The target was the putative beta-neurotoxin RjAa17f from Rhopalurus junceus: KEGYPMGRNGCKIPCAINDNICKTECQAKWKQSDGYCYSPGMSCYCTNLPEDAEVWDFSNIKCRG

The starting binder was an antibody Fv: VH: QITLKESGPTLVKPTQTLTLTCTFSGFSLSTINVMVSWIRQPPGKALEWLASIYWDDDKYNNPSLKSRLTVTKDTSKNQVVLTMTNMDPVDTATYYCARSQEGNRPSSPFDVWGQGTLVTVSS VL: DIQMTQSPSSLSTSVGDRVTITCRASQGIRKVVAWYQQKPGKAPKLLIYAASNLQSGVASRFSGSGSGTDFTFTISSLQPEDVATYFCQQELLFPFTFGQGTKLEIK

Structure prediction before any mutation:
Amino acid sequence: KEGYPMGRNGCKIPCAINDNICKTECQAKWKQSDGYCYSPGMSCYCTNLPEDAEVWDFSNIKCRG
Amino acid sequence: QITLKESGPTLVKPTQTLTLTCTFSGFSLSTINVMVSWIRQPPGKALEWLASIYWDDDKYNNPSLKSRLTVTKDTSKNQVVLTMTNMDPVDTATYYCARSQEGNRPSSPFDVWGQGTLVTVSS
Amino acid sequence: DIQMTQSPSSLSTSVGDRVTITCRASQGIRKVVAWYQQKPGKAPKLLIYAASNLQSGVASRFSGSGSGTDFTFTISSLQPEDVATYFCQQELLFPFTFGQGTKLEIK
Repeated sequence: KEGYPMGRNGCKIPCAINDNICKTECQAKWKQSDGYCYSPGMSCYCTNLPEDAEVWDFSNIKCRG
Repeated sequence: QITLKESGPTLVKPTQTLTLTCTFSGFSLSTINVMVSWIRQPPGKALEWLASIYWDDDKYNNPSLKSRLTVTKDTSKNQVVLTMTNMDPVDTATYYCARSQEGNRPSSPFDVWGQGTLVTVSS
Repeated sequence: DIQMTQSPSSLSTSVGDRVTITCRASQGIRKVVAWYQQKPGKAPKLLIYAASNLQSGVASRFSGSGSGTDFTFTISSLQPEDVATYFCQQELLFPFTFGQGTKLEIK
């Protein structure tokens, strides 16, 4: 599974261009995951997630920000 | 049905400022993750991205054009405006506006384009 | 800036043939690639996004694959209406950049 990780406010985790920040954020939530920065969206994206991982959902936006 | 249409002058003299308007319908630029972009194509050449403006008013310009570009929006009129200063004959191209929207994956392709408007820069 | 280099620059083949077009990025772009079709005098039309996803309303004979720097666009069985120029585009980083295009013709 893949998806945008959420911070505690339900929003995507910001980044500019640094993939390593996003890898660190993804692995903090899911130890076996990977991550990179999607610069146009200024948001971290995680890969290799468990199928039950809760990720940001465009159809059900919970961001309070 | 989403549509976009470019309008503005078709002939511009060197050094003049070009102002193009993209008028669209079927979506709002206030909708989350929506982006409207300007892309040009010189005759027989590749597409070149110029500028983008997001629903949250973030703006990005192609750095190869330095400070020549300004992009603004008027959400109430469903319009995006490109201003390009100091026009030169090499800027002769078809100018398109296009929309994109990011969903649940890192992809925001240009899924709807205007028909384009040819702008000729000549004395 | 990320350069996108397409191969071949032009291609002439027969109806029913398999067509393959490649695109190479100057640096890794994950799967953040789109493919467009452009007919003369018309705006580009989106066919493939995120390297391998077919846009809604696009015929299933079109497909894409690849990750990293090397990407492939395929028409499984060429139809007469597929005569056009095809472009790849990266959208991982600003400035967004396009390949120079591949002009496809029928013999």

The site centered on a strand carrying target Y36 and Y38, the short helix at P40 and G41, and Y45 on another strand. Target loops added Y4, K12, W56, D57 and F58. Antibody residues are labeled heavy or light below, and numbering is sequential along each chain. All the structures and binding effects described here were predicted by computer, and none was measured.

## Design 1: heavy N33D

In CDR-H1, heavy N33 only grazed target K12, W56 and F58. Replacing it with aspartate was predicted to boost binding, and this design became the parent, the best so far and the base for further substitutions.

Heavy D33 formed a salt bridge with target K12. Aspartate is about the size of asparagine, so the likely benefit was a complementary charge without added bulk. Other contacts shifted too: heavy I32 traded target I61 for W56, and heavy N104 lost its hydrogen bond to target D57.

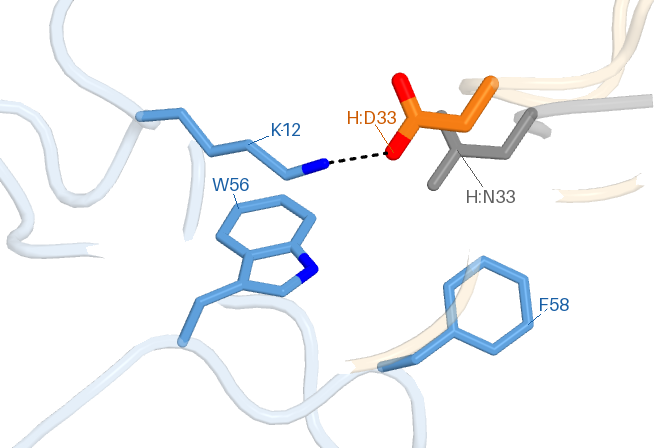
Heavy N33D, with the old side chain in gray, the new one in orange, and target K12, W56 and F58 in blue. Only one of the repeated predictions is pictured each time, with dashes for its possible hydrogen bonds; a bond that most other predictions lack is treated as absent in the text.

## Design 2: light F94Y

Light F94, in CDR-L3, rested against target P40. With tyrosine there, the design ranked about level with the parent, which was kept. The new ring still met the proline, suggesting that the ring mattered more than the added hydroxyl.

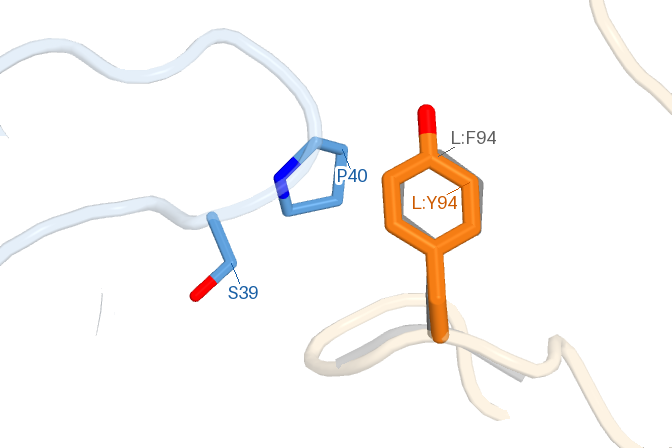
Light F94Y beside target S39 and P40.

## Design 3: heavy S108A

This substitution removed the hydroxyl from heavy S108, a CDR-H3 residue that only brushed target Y38 in the parent. Predicted binding hardly changed, and serine stayed. Alanine made similarly faint contact, so the hydroxyl seemed to contribute little at this stage.

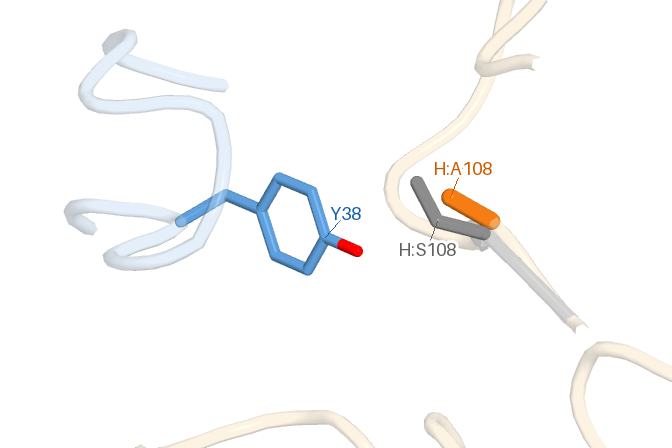
Heavy S108A next to target Y38.

## Design 4: light E91D

Light E91, in CDR-L3, made a backbone hydrogen bond to target Y38. Shortening it to aspartate made the antibody more likely to bind, by the model, and the substitution was carried forward.

Light D91 kept both the charge and the backbone bond. Its neighbor, light L92, now lay against target Y38, while heavy E102 lost its packing against target Y4. The shorter side chain may have let CDR-L3 settle more comfortably, since its own contact was unchanged.

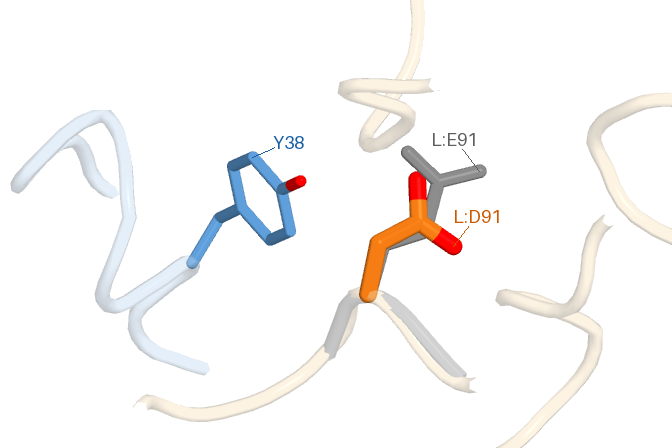
Light E91D with target Y38.

## Design 5: heavy S107M

Heavy S107 had only marginal contact with target Y38. Methionine in its place ranked lower and was dropped. The longer side chain merely skimmed target Y4 and Y38, and heavy P106 lost its packing against Y4. The extra bulk probably disturbed the loop without finding a surface of its own.

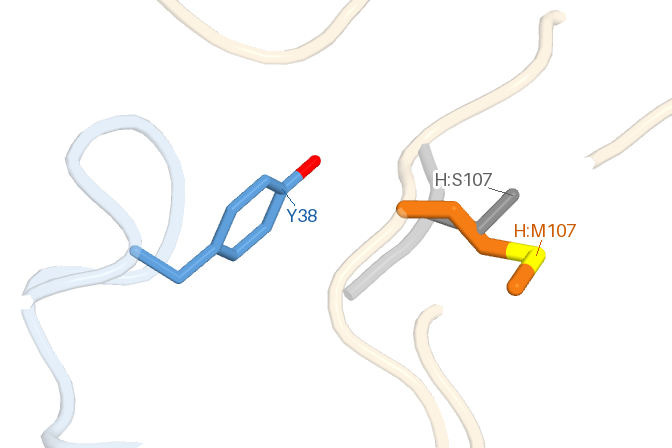
Heavy S107M near target Y38.

## Design 6: heavy Y54W, R105I and S108L with light V32H

Heavy Y54, in CDR-H2, lay against target P40 and hydrogen-bonded to its backbone. Heavy R105 used its own backbone to bond to target Y4. In this parent, heavy S108 bonded to target Y38 through both backbone and side chain, while light V32 scarcely reached that tyrosine. Together, the four substitutions were predicted to boost binding, and all entered the new parent.

Heavy W54 gave up the hydrogen bond but covered target P40 and G41. Heavy I105 kept the backbone bond, and heavy L108 nestled against target Y38 and P40. Light H32 contacted target Y36 and Y38 and hydrogen-bonded to Y36. Elsewhere, heavy N104 regained its bond to target D57, and heavy E102 lost its salt bridge with target K12.

Fuller coverage of this aromatic and proline surface plausibly explained the gain, but no single substitution could be credited.

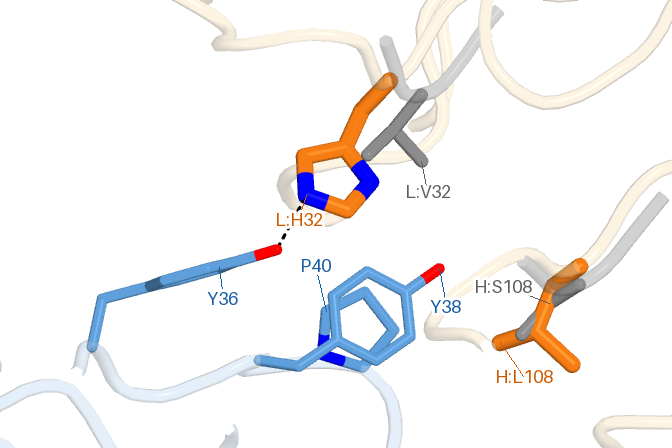
Heavy S108L and light V32H with target Y36, Y38 and P40.

## Design 7: light F94Y

Light F94 still sat against target P40 when tyrosine was tried in the new parent. By the model, binding was about as likely as before, so phenylalanine remained. This time light Y94 added a hydrogen bond to the backbone of target P40. Such a bond may bring little when it only replaces one with water.

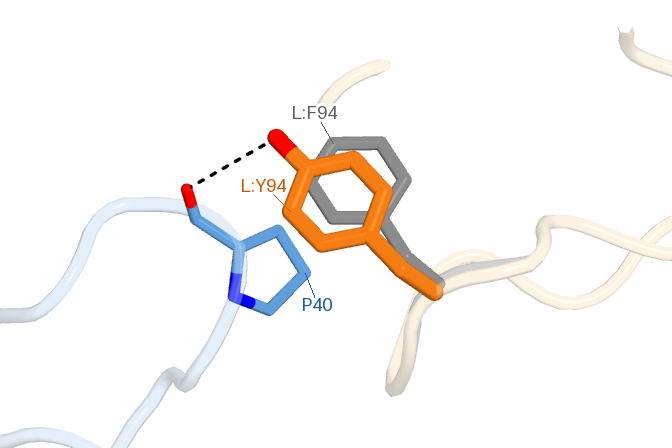
Light F94Y with target P40.

## Design 8: light R30A

Light R30, in CDR-L1, leaned on target Y36. Trimming it to alanine was predicted to diminish binding, and arginine was retained. Light A30 had no stable contact with the target, and heavy P106 lost its packing against target Y4. Arginine's long side chain probably supplied useful cover for the tyrosine ring.

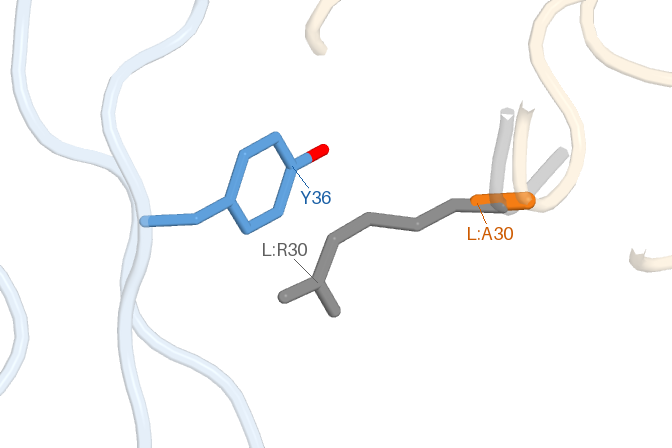
Light R30A beside target Y36.

## Design 9: light N53S

Light N53, in CDR-L2, made no lasting contact with the target. Serine there left the ranking essentially unchanged and was not adopted. It did not engage the target either, as expected for a position outside the interface.

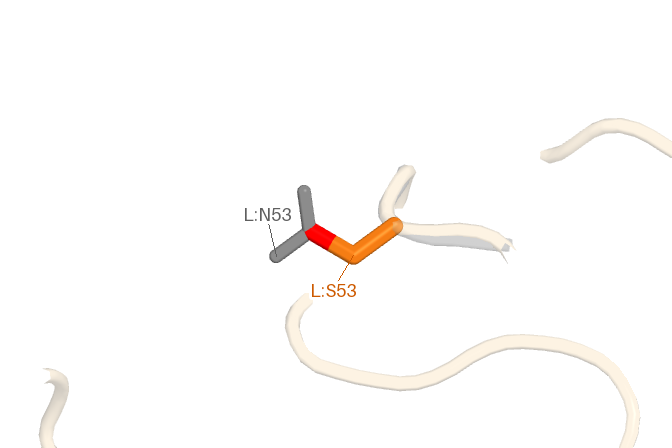
Light N53S, with no target residue close enough to draw.

## Design 10: heavy D33Q, E102Y and S107K with light R30V

Heavy D33 held the salt bridge to target K12, while heavy E102 hydrogen-bonded to target Y4 and lay against Y38. Heavy S107 grazed target Y38, and light R30 covered target Y36. With all four replaced, the design ranked far lower and was discarded.

The model could not place this antibody reliably, so its contacts were unknown. Removing two acidic residues and adding a lysine may have suited the region around target K12 poorly, but the individual effects could not be separated.

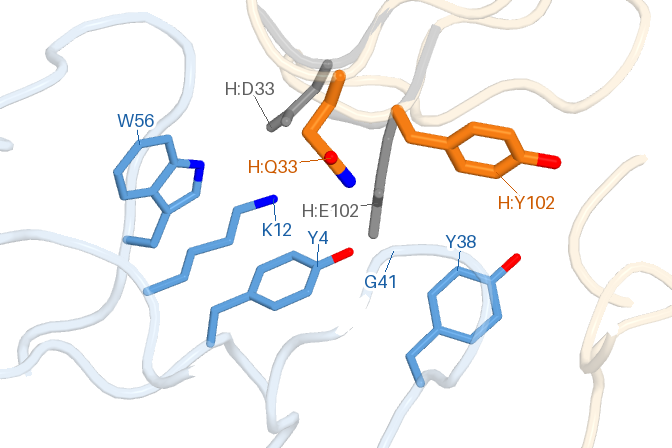
Heavy E102Y and D33Q, laid onto the parent's pose, with target Y4, K12, Y38, G41 and W56.

## Design 11: light V33L

Although it adjoined light H32, light V33 had no consistent contact with the target. Leucine made no appreciable difference to predicted binding, and the parent stood. Light L33 also stayed off the target, and its extra carbon was apparently tolerated.

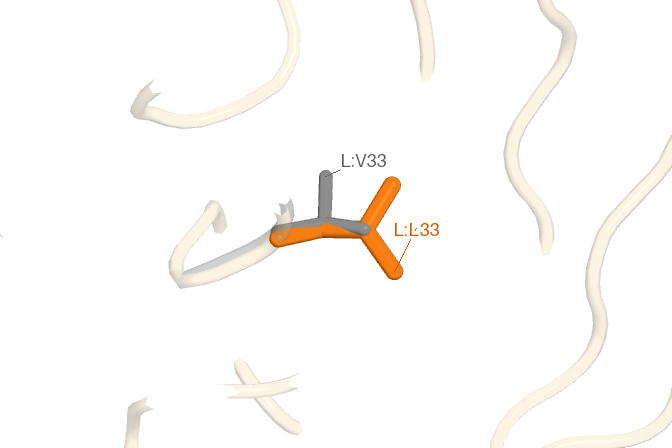
Light V33L, with no target residue near enough to show.

## Design 12: light H32Y

Light H32 touched target Y36 and Y38 and hydrogen-bonded to Y36. Exchanging it for tyrosine was predicted to diminish binding sharply, so histidine stayed.

Light Y32 preserved the interactions with target Y36 but lost Y38, and heavy N104 lost its hydrogen bond to target D57. New salt bridges, from heavy E102 to target K12 and from light K31 to target E2, did not compensate. The larger ring may have been unable to fit against both tyrosines at once.

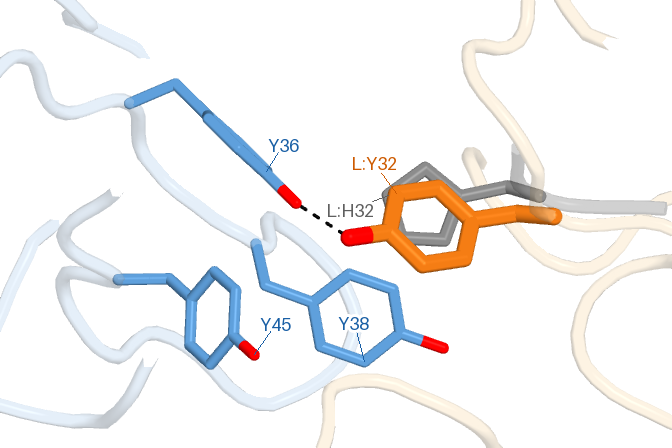
Light H32Y among target Y36, Y38 and Y45.

## Design 13: heavy E102R

This substitution reversed the charge of heavy E102, which bonded to target Y4 and rested on Y38. The result was far less likely to bind, by the model, and was set aside.

Heavy R102 reached target G41 and hydrogen-bonded to its backbone, but also brought positive charge close to target K12. Heavy W54 lost its hold on target P40 and G41, and heavy I32 came away from target F58. Charge repulsion and displacement of the tryptophan were both plausible causes.

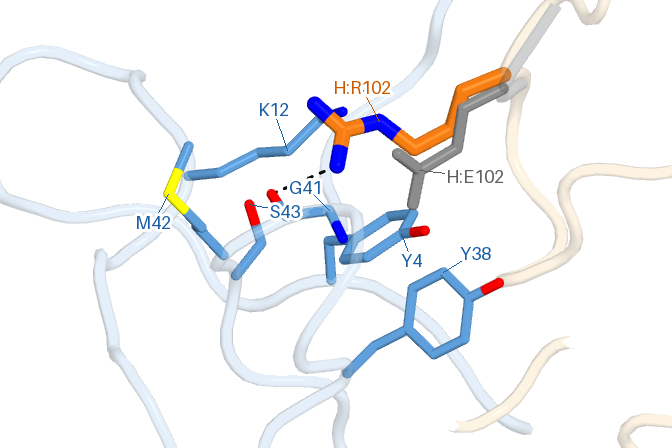
Heavy E102R with target Y4, K12, Y38, G41, M42 and S43.

## Design 14: heavy G103E, N104K and P106L with light H32Y

Heavy G103 lightly touched target Y4, K12, W56 and F58, and heavy N104 hydrogen-bonded to target D57 and the backbone of F58. Heavy P106 sat among target Y4, Y38 and Y45, while light H32 spanned target Y36 and Y38. The combined substitutions ranked far below the parent, and none was kept.

No dependable structure of the complex emerged. Light H32Y had been very costly alone and probably contributed, but this design could not reveal the share of the other three.

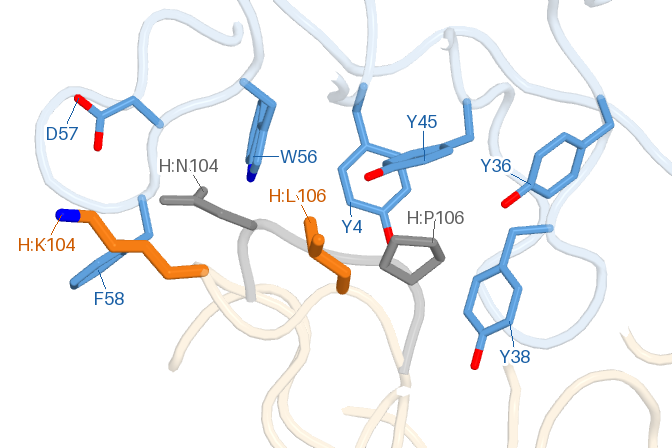
Heavy P106L and N104K with target Y4, Y36, Y38, Y45, W56, D57 and F58.

## Design 15: heavy P106L

Here leucine alone replaced heavy P106, the proline set against target Y4, Y38 and Y45. Predicted binding diminished greatly, and the parent was kept.

Heavy L106 touched the same tyrosines and target Y36 as well. However, heavy I105 lost its backbone hydrogen bond to target Y4, and heavy E102 left target Y38, although it regained the salt bridge with K12. Proline restricts the backbone, so it likely held CDR-H3 in a shape that served its neighbors.

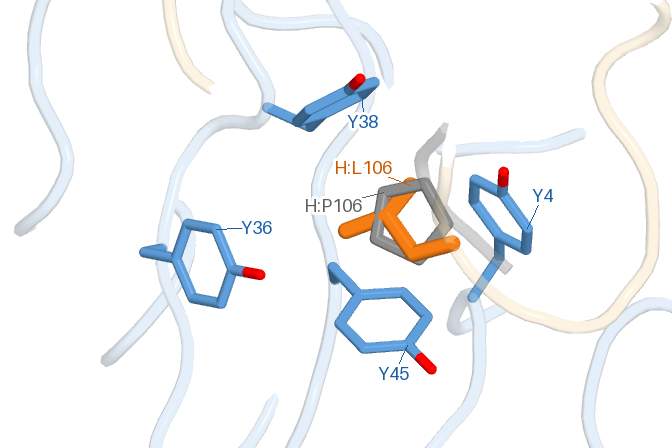
Heavy P106L among target Y4, Y36, Y38 and Y45.

## Design 16: heavy G103V

Heavy G103, in glancing contact with target Y4, K12, W56 and F58, was changed to valine. The design ranked roughly even with the parent and did not replace it. Heavy V103 met target F58 and made a backbone hydrogen bond to W56, but heavy N104 lost its bond to target D57. The gains and the loss may have canceled out.

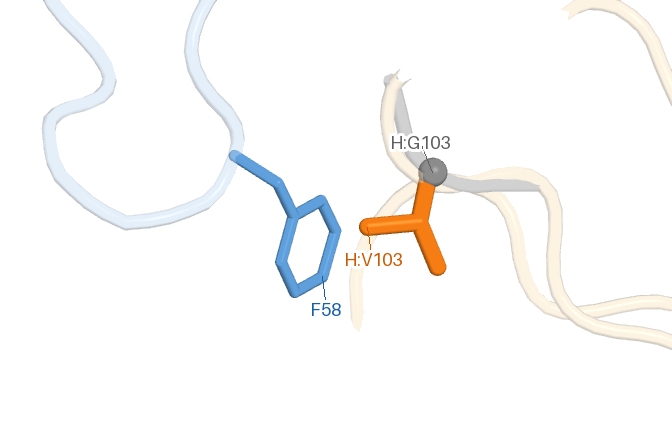
Heavy G103V beside target F58.

## What the predictions favored

Design 6 was the best overall and ranked far higher than the start. It carried heavy N33D, Y54W, R105I and S108L, with light V32H and E91D.

Its sequence was: VH: QITLKESGPTLVKPTQTLTLTCTFSGFSLSTIDVMVSWIRQPPGKALEWLASIWWDDDKYNNPSLKSRLTVTKDTSKNQVVLTMTNMDPVDTATYYCARSQEGNIPSLPFDVWGQGTLVTVSS VL: DIQMTQSPSSLSTSVGDRVTITCRASQGIRKHVAWYQQKPGKAPKLLIYAASNLQSGVASRFSGSGSGTDFTFTISSLQPEDVATYFCQQDLLFPFTFGQGTKLEIK

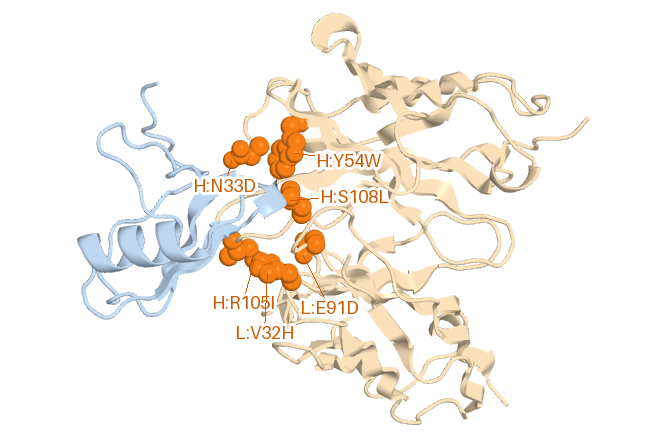
The final complex, with the target in pale blue, the binder in pale orange, and side chains that differ from the start as orange spheres.

The predictions favored a close fit around the target's tyrosines: a rigid proline at heavy 106, a compact histidine able to hydrogen-bond at light 32, and a long arginine at light 30. Aspartate was preferred to glutamate at light 91, whose backbone bonded to target Y38. Around target P40, the best design placed nonpolar surface from heavy W54 and L108 and light F94 and F96, although the two heavy residues were introduced only as part of a group.

Near target K12, the model favored acidic side chains, with heavy D33 forming the salt bridge and heavy E102 bonding to target Y4. Heavy N104 and the backbone of heavy I105 tied CDR-H3 to the target's loops.

The changes to avoid, by these predictions, were positive charge at heavy 102, bulkier residues at heavy 106, heavy 107 or light 32, and truncation of light R30. Conservative substitutions at light 33, 53 and 94 made little difference. Extra contacts were no guarantee of better predicted binding, especially when they disturbed the fit around target Y4 and Y38.